A cysteine on a helix marks this site, with hydrophobic side chains beside it and lysines and arginines around the rim. The target is a DUF2200 domain-containing protein from Candidatus Cryptobacteroides sp., possibly just one domain of it, and the binder is a nanobody. Every structure and every effect on binding described here is computed, not measured.

Target: MAVNIFEMAFAKVYPCLIAKAERKGRTRDEVLLVTSWMTGYSPEQLEEMLLSDATYGQFLSGAPAMNPARLDVRGKVCGVQVETIEDPMMRDLRTLDKLVDELAKGWTIEKITGKRI

Starting nanobody: EVQLVESGGGLVEAGGSLRLSCVASGLTSEIYGMAWFRQVPGQEREFVSHINLEDGTTYYADSVKGRFTISRDNAKNAMYLQMNELKPDDTAVYYCAALGEDSAFPFDRYEYSFWGQGTQVTVSS

Backbone model:
């Protein structure tokens, strides 16, 4: 039976993204910043959610203001081309994963949140 | 190259115990986590347990929590799965796996880039 990441606690899943960035010398605050850019949650709201029982699915579906520019995020993460994902919830999951991957690869916040070619 | 070799499988009666071992070679500092998965023929590989190689944090599937313990020996590049109170439903091929460099989510089999060849565990009633 496959694990359903959307039913898992945000407080269990999100630290994995933070750890991915921190392994490459980036900071927790930078992960919060790109998450805020994508979702409209403030860093304070994200920290509160980490102390709650919210699921990862609730985190994604409850985003106050998904940034349309997130749909310009392209490229591969864990063998999957993000822009090819048809399910909107799964695409948002992998889009955030891709933003954190870009942090880990040394991209500046300006490049990550800037206009993409 | 990363290579993972499992051992310790076998036949055991229900209620018994086994300890699986996974010896790793070729691990880089980029590989931060290892896990056990299991597979019954005709089904997808199922997550069992994960250990973070940097801080020792562990995760368990609900079906094994309290019965199985994952651990490691850094000096030997070895990971273990202590399986207690075994049930017939635990019968499967058990795989050792290691995360890839860009992996984030240790409970999803698609995040794992390196796999052992498996060791059979059979629990008889």
């Amino acid at each position: 039976m496959a694990v359903n990441i959307f039913e898992m606690a945000f407080a269990k899943v999100y630290p994995c993204l933070i750890a991915k960035a921190e392994r490459k010398g980036r900071t927790r605050d930078e992960v919060l910043l790109v998450t805020s850019w994508m979702t409209g949650y403030s860093p304070e709201q994200l920290e509160e959610m980490l102390l709650s029982d919210a699921t990862y699915g609730q985190f994604l579906s409850g985003a106050p203001a998904m940034n349309p520019a997130r749909l310009d995020v392209r490229g591969k993460v864990c063998g999957v081309q993000v822009e090819t994902i048809e399910d909107p919830m799964m695409r948002d999951l992998r889009t955030l994963d891709k933003l954190v991957d870009e942090l880990a690869k040394g991209w500046t916040i300006e490049k990550i949140t800037g206009k993409r070619i | 190259e990363v290579q993972l070799v499992e051992s310790g499988g076998g036949l055991v009666e229900a209620g018994g115990s086994l300890r699986l071992s996974c010896v790793a070679s070729g691990l880089t500092s980029e590989i931060y986590g290892m896990a056990w998965f299991r597979q019954v023929p005709g089904q997808e590989r199922e997550f069992v347990s994960h250990i973070n190689l940097e801080d020792g944090t562990t995760y368990y599937a609900d079906s094994v929590k309290g019965r199985f313990t994952i651990s490691r020996d850094n000096a030997k590049n070895a990971m273990y799965l202590q399986m207690n109170e075994l049930k017939p439903d635990d019968t499967a091929v058990y795989y050792c796996a290691a995360l890839g460099e860009d992996s984030a989510f240790p409970f999803d089999r698609y995040e794992y880039s390196f796999w052992g060849q498996g060791t059979q565990v059979t629990v008889s009633s």

Numbering is sequential along each chain, not by an antibody scheme. At the start, the nanobody's CDR3 lays Phe105 and Phe107 on the target's hydrophobic patch and Pro106 on that cysteine, Cys16. Each mutant is compared with the reference, the best design so far.

The first mutant pairs p.Tyr32His in CDR1 with p.Phe107Val in CDR3, and predicted affinity falls. Tyr32 rests against target Arg23, while Phe107 spans target Val3, Ile5, Met8 and Val13. Valine is probably too short to cover that surface, though the mutant has no reliable pose to check.

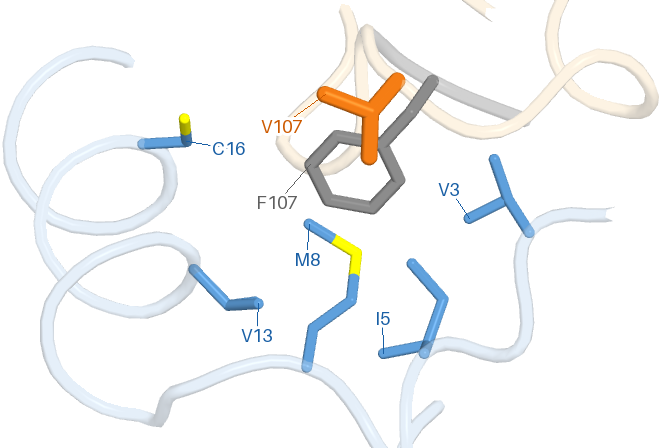
The p.Phe107Val change beside target Val3, Ile5, Met8 and Val13, with the old side chain gray, the new one orange and target residues blue. Each close-up shows one of several predicted models, with close polar atoms joined by dashes; the text follows the consensus of the predictions, so the two can differ.

With p.Glu30Trp in CDR1 and p.Ser103Thr and p.Glu111Lys in CDR3, computed binding goes down sharply. No convincing complex forms. Glu30 pairs with target Lys24 and Glu111 with target Arg94, so both salt bridges are forfeited, and the new lysine may repel the arginine.

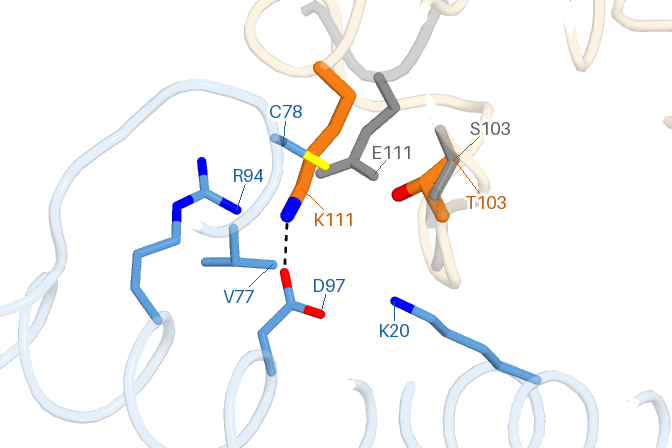
The p.Glu111Lys and p.Ser103Thr changes with target Lys20, Cys78, Arg94 and Asp97.

Together, p.Phe107Tyr and p.Asp108Leu in CDR3 are expected to enhance affinity. Tyrosine keeps the ring on target Val3, Ile5 and Met8, though not Val13. Position 108 trades a salt bridge with target Arg94 for leucine packing on Val3. Extra hydrophobic cover may be worth more here than the ion pair. This becomes the reference.

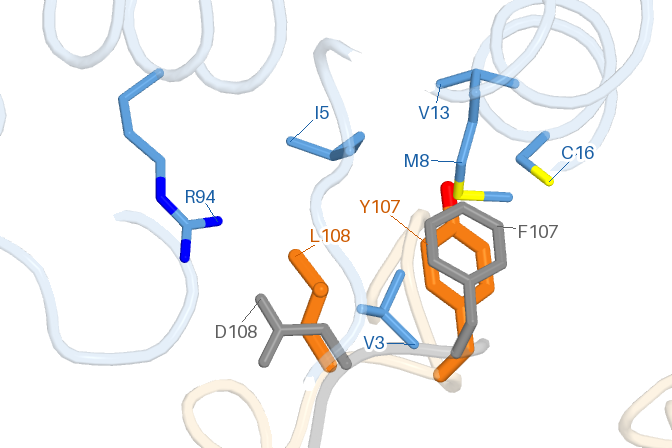
The p.Phe107Tyr and p.Asp108Leu changes among target Val3, Ile5, Met8 and Arg94.

The mutant carrying p.Tyr32Arg, p.Asp102Lys and p.Ser103Asp comes out far behind in the prediction. In the reference, CDR3's Asp102 forms a salt bridge with target Arg23, which also shares a backbone hydrogen bond with Ser103, while Tyr32 grazes target Lys24. Reversing the charge at 102 beside this basic rim may explain why no dependable pose emerges.

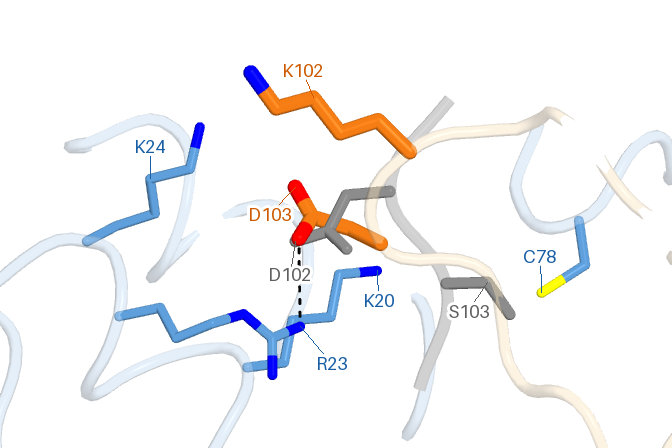
The p.Ser103Asp and p.Asp102Lys changes near target Lys20, Arg23 and Lys24.

Combining p.Ile31Leu, p.Thr57Arg and p.Pro106Ile, one in each CDR, makes predicted affinity rise substantially. Neither 31 nor 57 touches the target consistently, before or after. Pro106 has no stable contact in the current reference, whereas isoleucine packs on target Cys16, joined by the binder's Tyr107. Binder Glu101 gains a backbone hydrogen bond to target Arg23, and Glu111 leaves target Cys78. Better cover of the nonpolar Cys16 is the likeliest explanation. All three changes are kept.

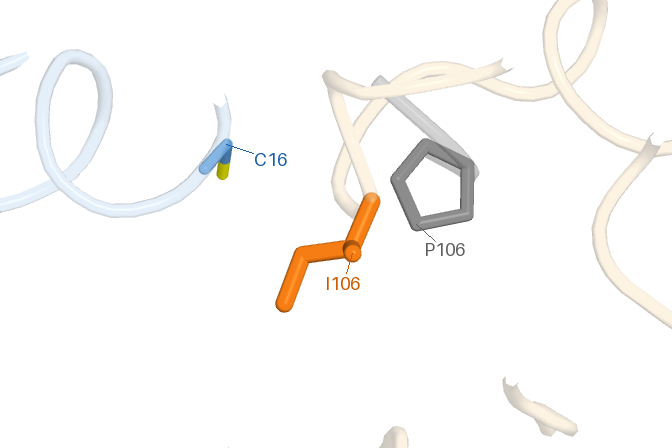
The p.Pro106Ile change next to target Cys16.

Next come p.Ile106Trp and p.Glu111Gly, and the mutant badly underperforms in silico. Its placement is uncertain. Tryptophan may be too bulky where isoleucine meets target Cys16, and glycine cannot maintain the salt bridge to target Arg94.

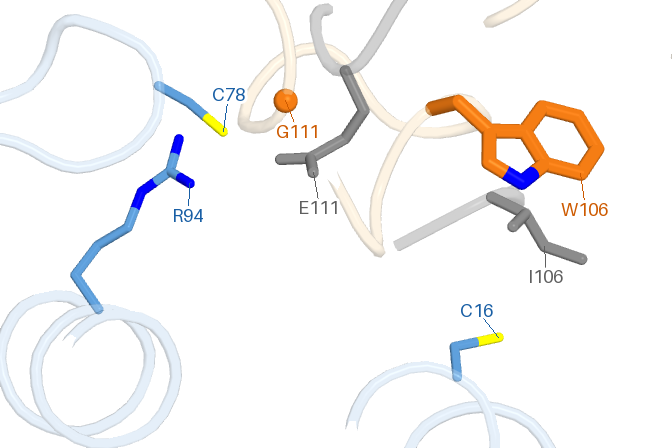
The p.Glu111Gly and p.Ile106Trp changes with target Cys16, Cys78 and Arg94.

The CDR3 pair p.Ala104Phe and p.Glu111Phe is expected to reduce affinity greatly. Ala104 tucks against target Cys16, Leu17 and Lys20, where a ring probably has no room, and the link to target Arg94 is again removed. Without a trustworthy pose, the two effects cannot be separated.

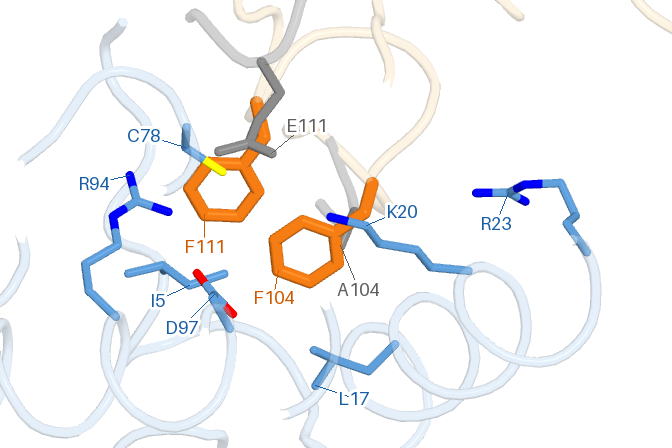
The p.Ala104Phe and p.Glu111Phe changes amid target Leu17, Lys20, Arg94 and Asp97.

After p.Ser103Ala and p.Tyr107Pro, computed binding goes down steeply. The model cannot settle on a complex. Ser103's hydrogen bond to target Arg23 involves backbone, so alanine might preserve it. Proline seems costlier, since it constrains the loop and removes the ring now lying on target Met8, Lys12 and Cys16.

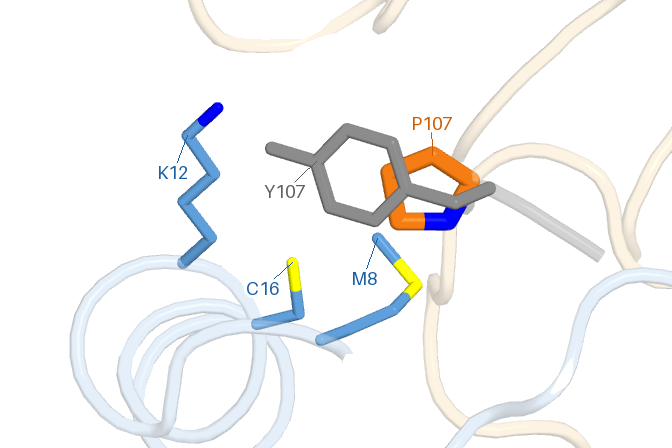
The p.Tyr107Pro change facing target Met8, Lys12 and Cys16.

A CDR3 mutant with p.Asp102Leu, p.Tyr107Asn and p.Tyr110His ends up well behind in the prediction. It too lacks a reliable pose. Leucine cannot make Asp102's hydrogen bond to the backbone of target Cys78, and small, polar asparagine is a poor substitute for Tyr107's ring. Tyr110 has no lasting contact to lose.

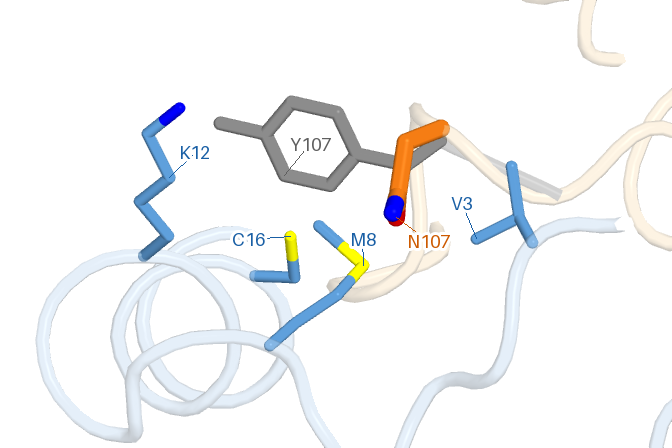
The p.Tyr107Asn change, laid onto the reference's pose, with target Val3, Met8, Lys12 and Cys16.

With p.Tyr32Lys in CDR1 and p.Glu101His in CDR3, predicted affinity rises. Position 32 gives up its contacts with target Arg23 and Lys24. Position 101 exchanges its backbone hydrogen bond to Arg23 for histidine packing on target Cys78, and binder Asp102 and Ser103 each lose a hydrogen bond. CDR2 takes over the rim, with Asn52 and Asp55 against Arg23 and Glu54 paired with Lys24. The benefit may come from this rearrangement, which also moves binder Asp102 away from the like-charged target Asp101. This is the new reference.

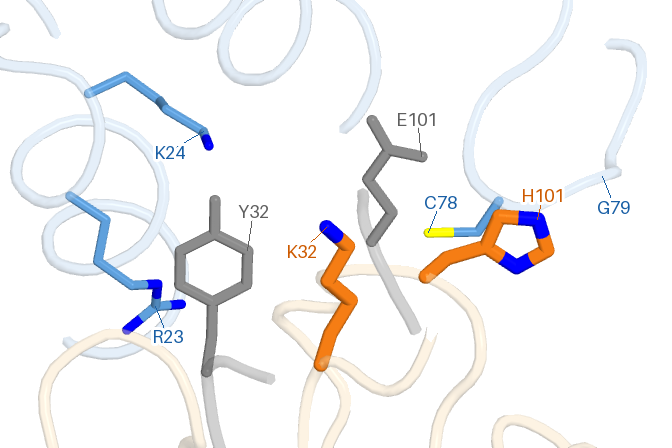
The p.Glu101His and p.Tyr32Lys changes with target Arg23, Lys24, Cys78 and Gly79.

Making p.Phe105Ile and p.Tyr107Phe sends computed binding far down. Phe105 nestles among target Ile5, Val13, Leu93, Arg94 and Asp97, and isoleucine probably cannot fill that space. Position 107, on target Met8 and Lys12, loses only a hydroxyl, but no firm pose is available to show which change matters.

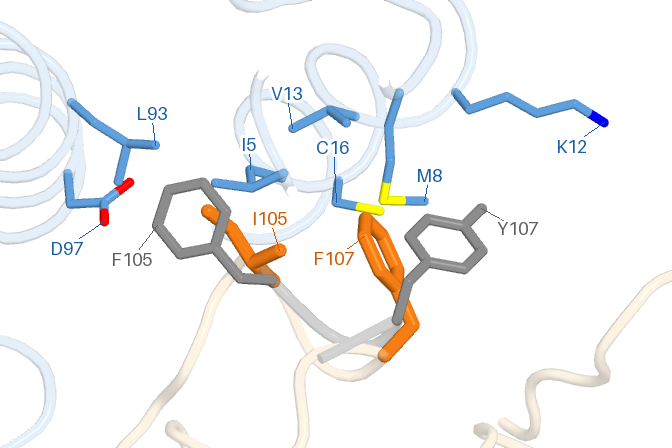
The p.Phe105Ile and p.Tyr107Phe changes among target Ile5, Met8, Val13 and Leu93.

The combination of p.Ile106Trp and p.Tyr107Phe underperforms in silico by a wide margin. Here there is a pose to inspect. Trp106 still packs on target Cys16, Phe107 shifts from target Lys12 toward Ile5, and Phe105 picks up target Leu17. However, CDR2's Asn52, Glu54 and Asp55 all lose their packing on target Arg23. The larger ring at 106 may lever CDR2 away, although the missing hydroxyl could also contribute.

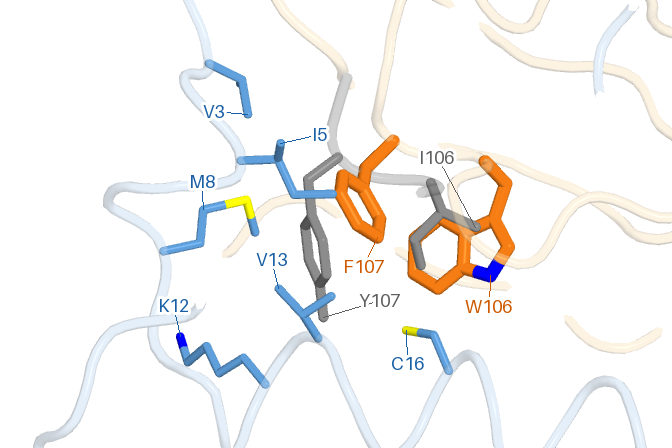
The p.Tyr107Phe and p.Ile106Trp changes against target Ile5, Met8, Lys12 and Cys16.

For p.Asp55Tyr and p.Tyr59Ser in CDR2 with p.Phe105Gly in CDR3, predicted affinity falls a long way. Asp55's salt bridge to target Arg23, Tyr59's ring on target Cys16 and Phe105's whole side chain disappear at once. Any of these could account for the absence of a credible complex.

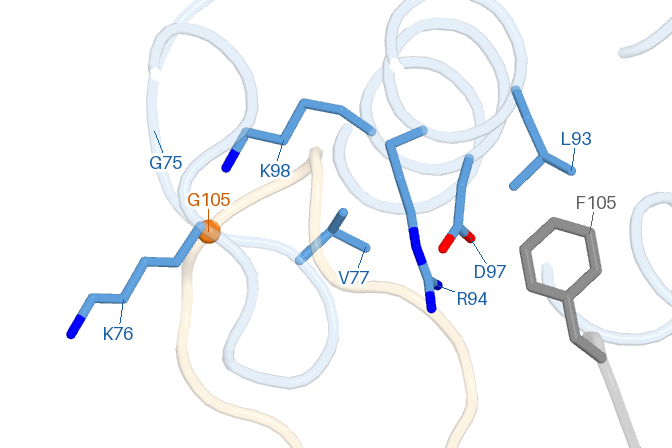
The p.Phe105Gly change, laid onto the reference's pose, near target Leu93, Arg94 and Asp97.

Introducing p.Tyr59Asp and p.Ile106Phe is expected to reduce affinity severely. Both original residues pack on target Cys16. The docking is uncertain, but a carboxylate suits that nonpolar spot poorly, and phenylalanine may crowd it.

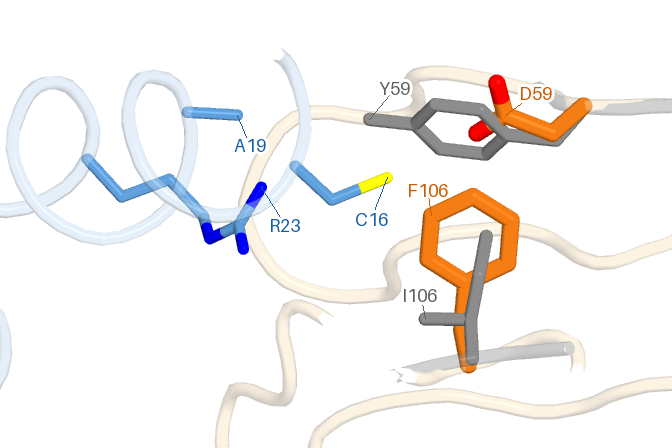
The p.Tyr59Asp and p.Ile106Phe changes, laid onto the reference's pose, beside target Cys16, Ala19 and Arg23.

With p.Leu99Ala, p.Gly100Lys and p.Ser103Thr, all in CDR3, the mutant comes out ahead in the prediction. The changed residues' contacts do not explain it: 99 and 100 make no consistent ones, and 103 only brushes target Cys78 either way. Elsewhere, binder Tyr107 gains a hydrogen bond to the backbone of target Lys12, and framework Lys65 no longer sits close to that like charge. A subtle reshaping of the loop is plausible. These changes join the reference.

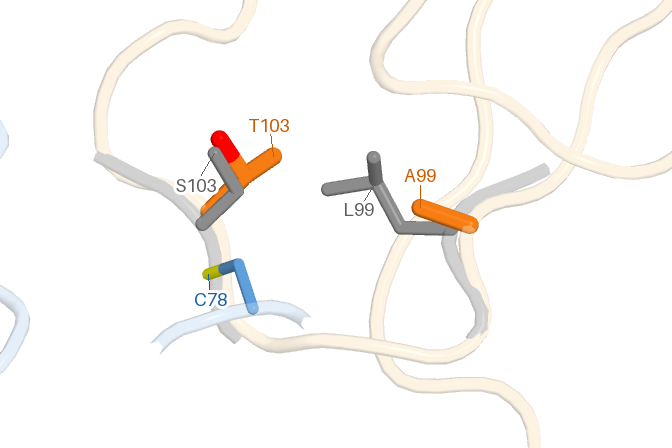
The p.Ser103Thr and p.Leu99Ala changes with target Cys78.

Under p.Asn52Ser in CDR2 and p.His101Phe in CDR3, computed binding stays about level. Serine only skims target Arg23, where asparagine packs, while phenylalanine extends the contact from target Cys78 to Gly79. A small loss and a small gain may cancel, and the reference stands.

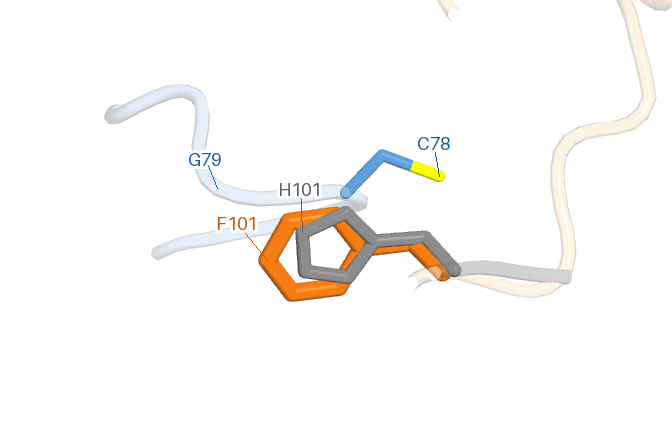
The p.His101Phe change beside target Cys78 and Gly79.

The best design overall carries p.Ile31Leu, p.Tyr32Lys, p.Thr57Arg, p.Leu99Ala, p.Gly100Lys, p.Glu101His, p.Ser103Thr, p.Pro106Ile, p.Phe107Tyr and p.Asp108Leu. It far outperforms the start in silico, with a confidently modelled interface.

Final nanobody: EVQLVESGGGLVEAGGSLRLSCVASGLTSELKGMAWFRQVPGQEREFVSHINLEDGRTYYADSVKGRFTISRDNAKNAMYLQMNELKPDDTAVYYCAAAKHDTAFIYLRYEYSFWGQGTQVTVSS

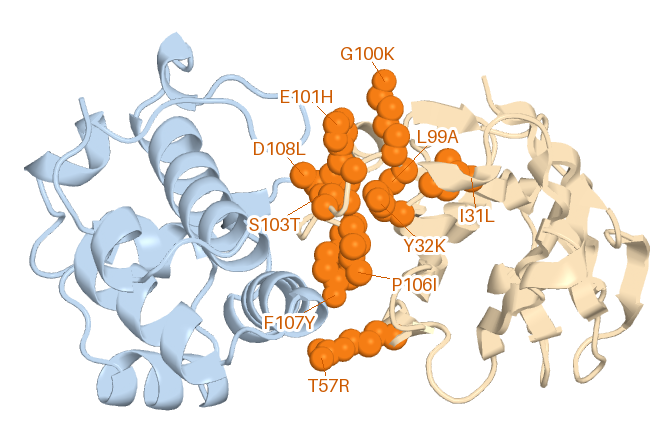
The whole final complex, with the target pale blue, the binder pale orange and side chains that differ from the start as orange spheres.

No change is tested alone, so preferences at single positions remain inferences. The predictions favor a close-fitting hydrophobic CDR3 core. That means a small Ala104 against target Cys16 and Leu17, an aromatic Phe105 among target Ile5, Val13 and Leu93, and an aliphatic Ile106 joining Tyr59 on Cys16. Tyr107 lays its ring on target Met8 and Lys12, Leu108 covers target Val3 and Ile5, and either histidine or phenylalanine at 101 can rest on target Cys78.

Around that core, the predictions favor charges complementary to the target's rim: binder Asp55 and Asp102 for Arg23, Glu54 for Lys24, Glu111 for Arg94, framework Asp62 for Lys12, and Arg57 for Glu22. They argue against aromatic bulk at binder positions 104 and 106, against losing the rings at 59, 105 or 107, and against removing the acids at 102 or 111.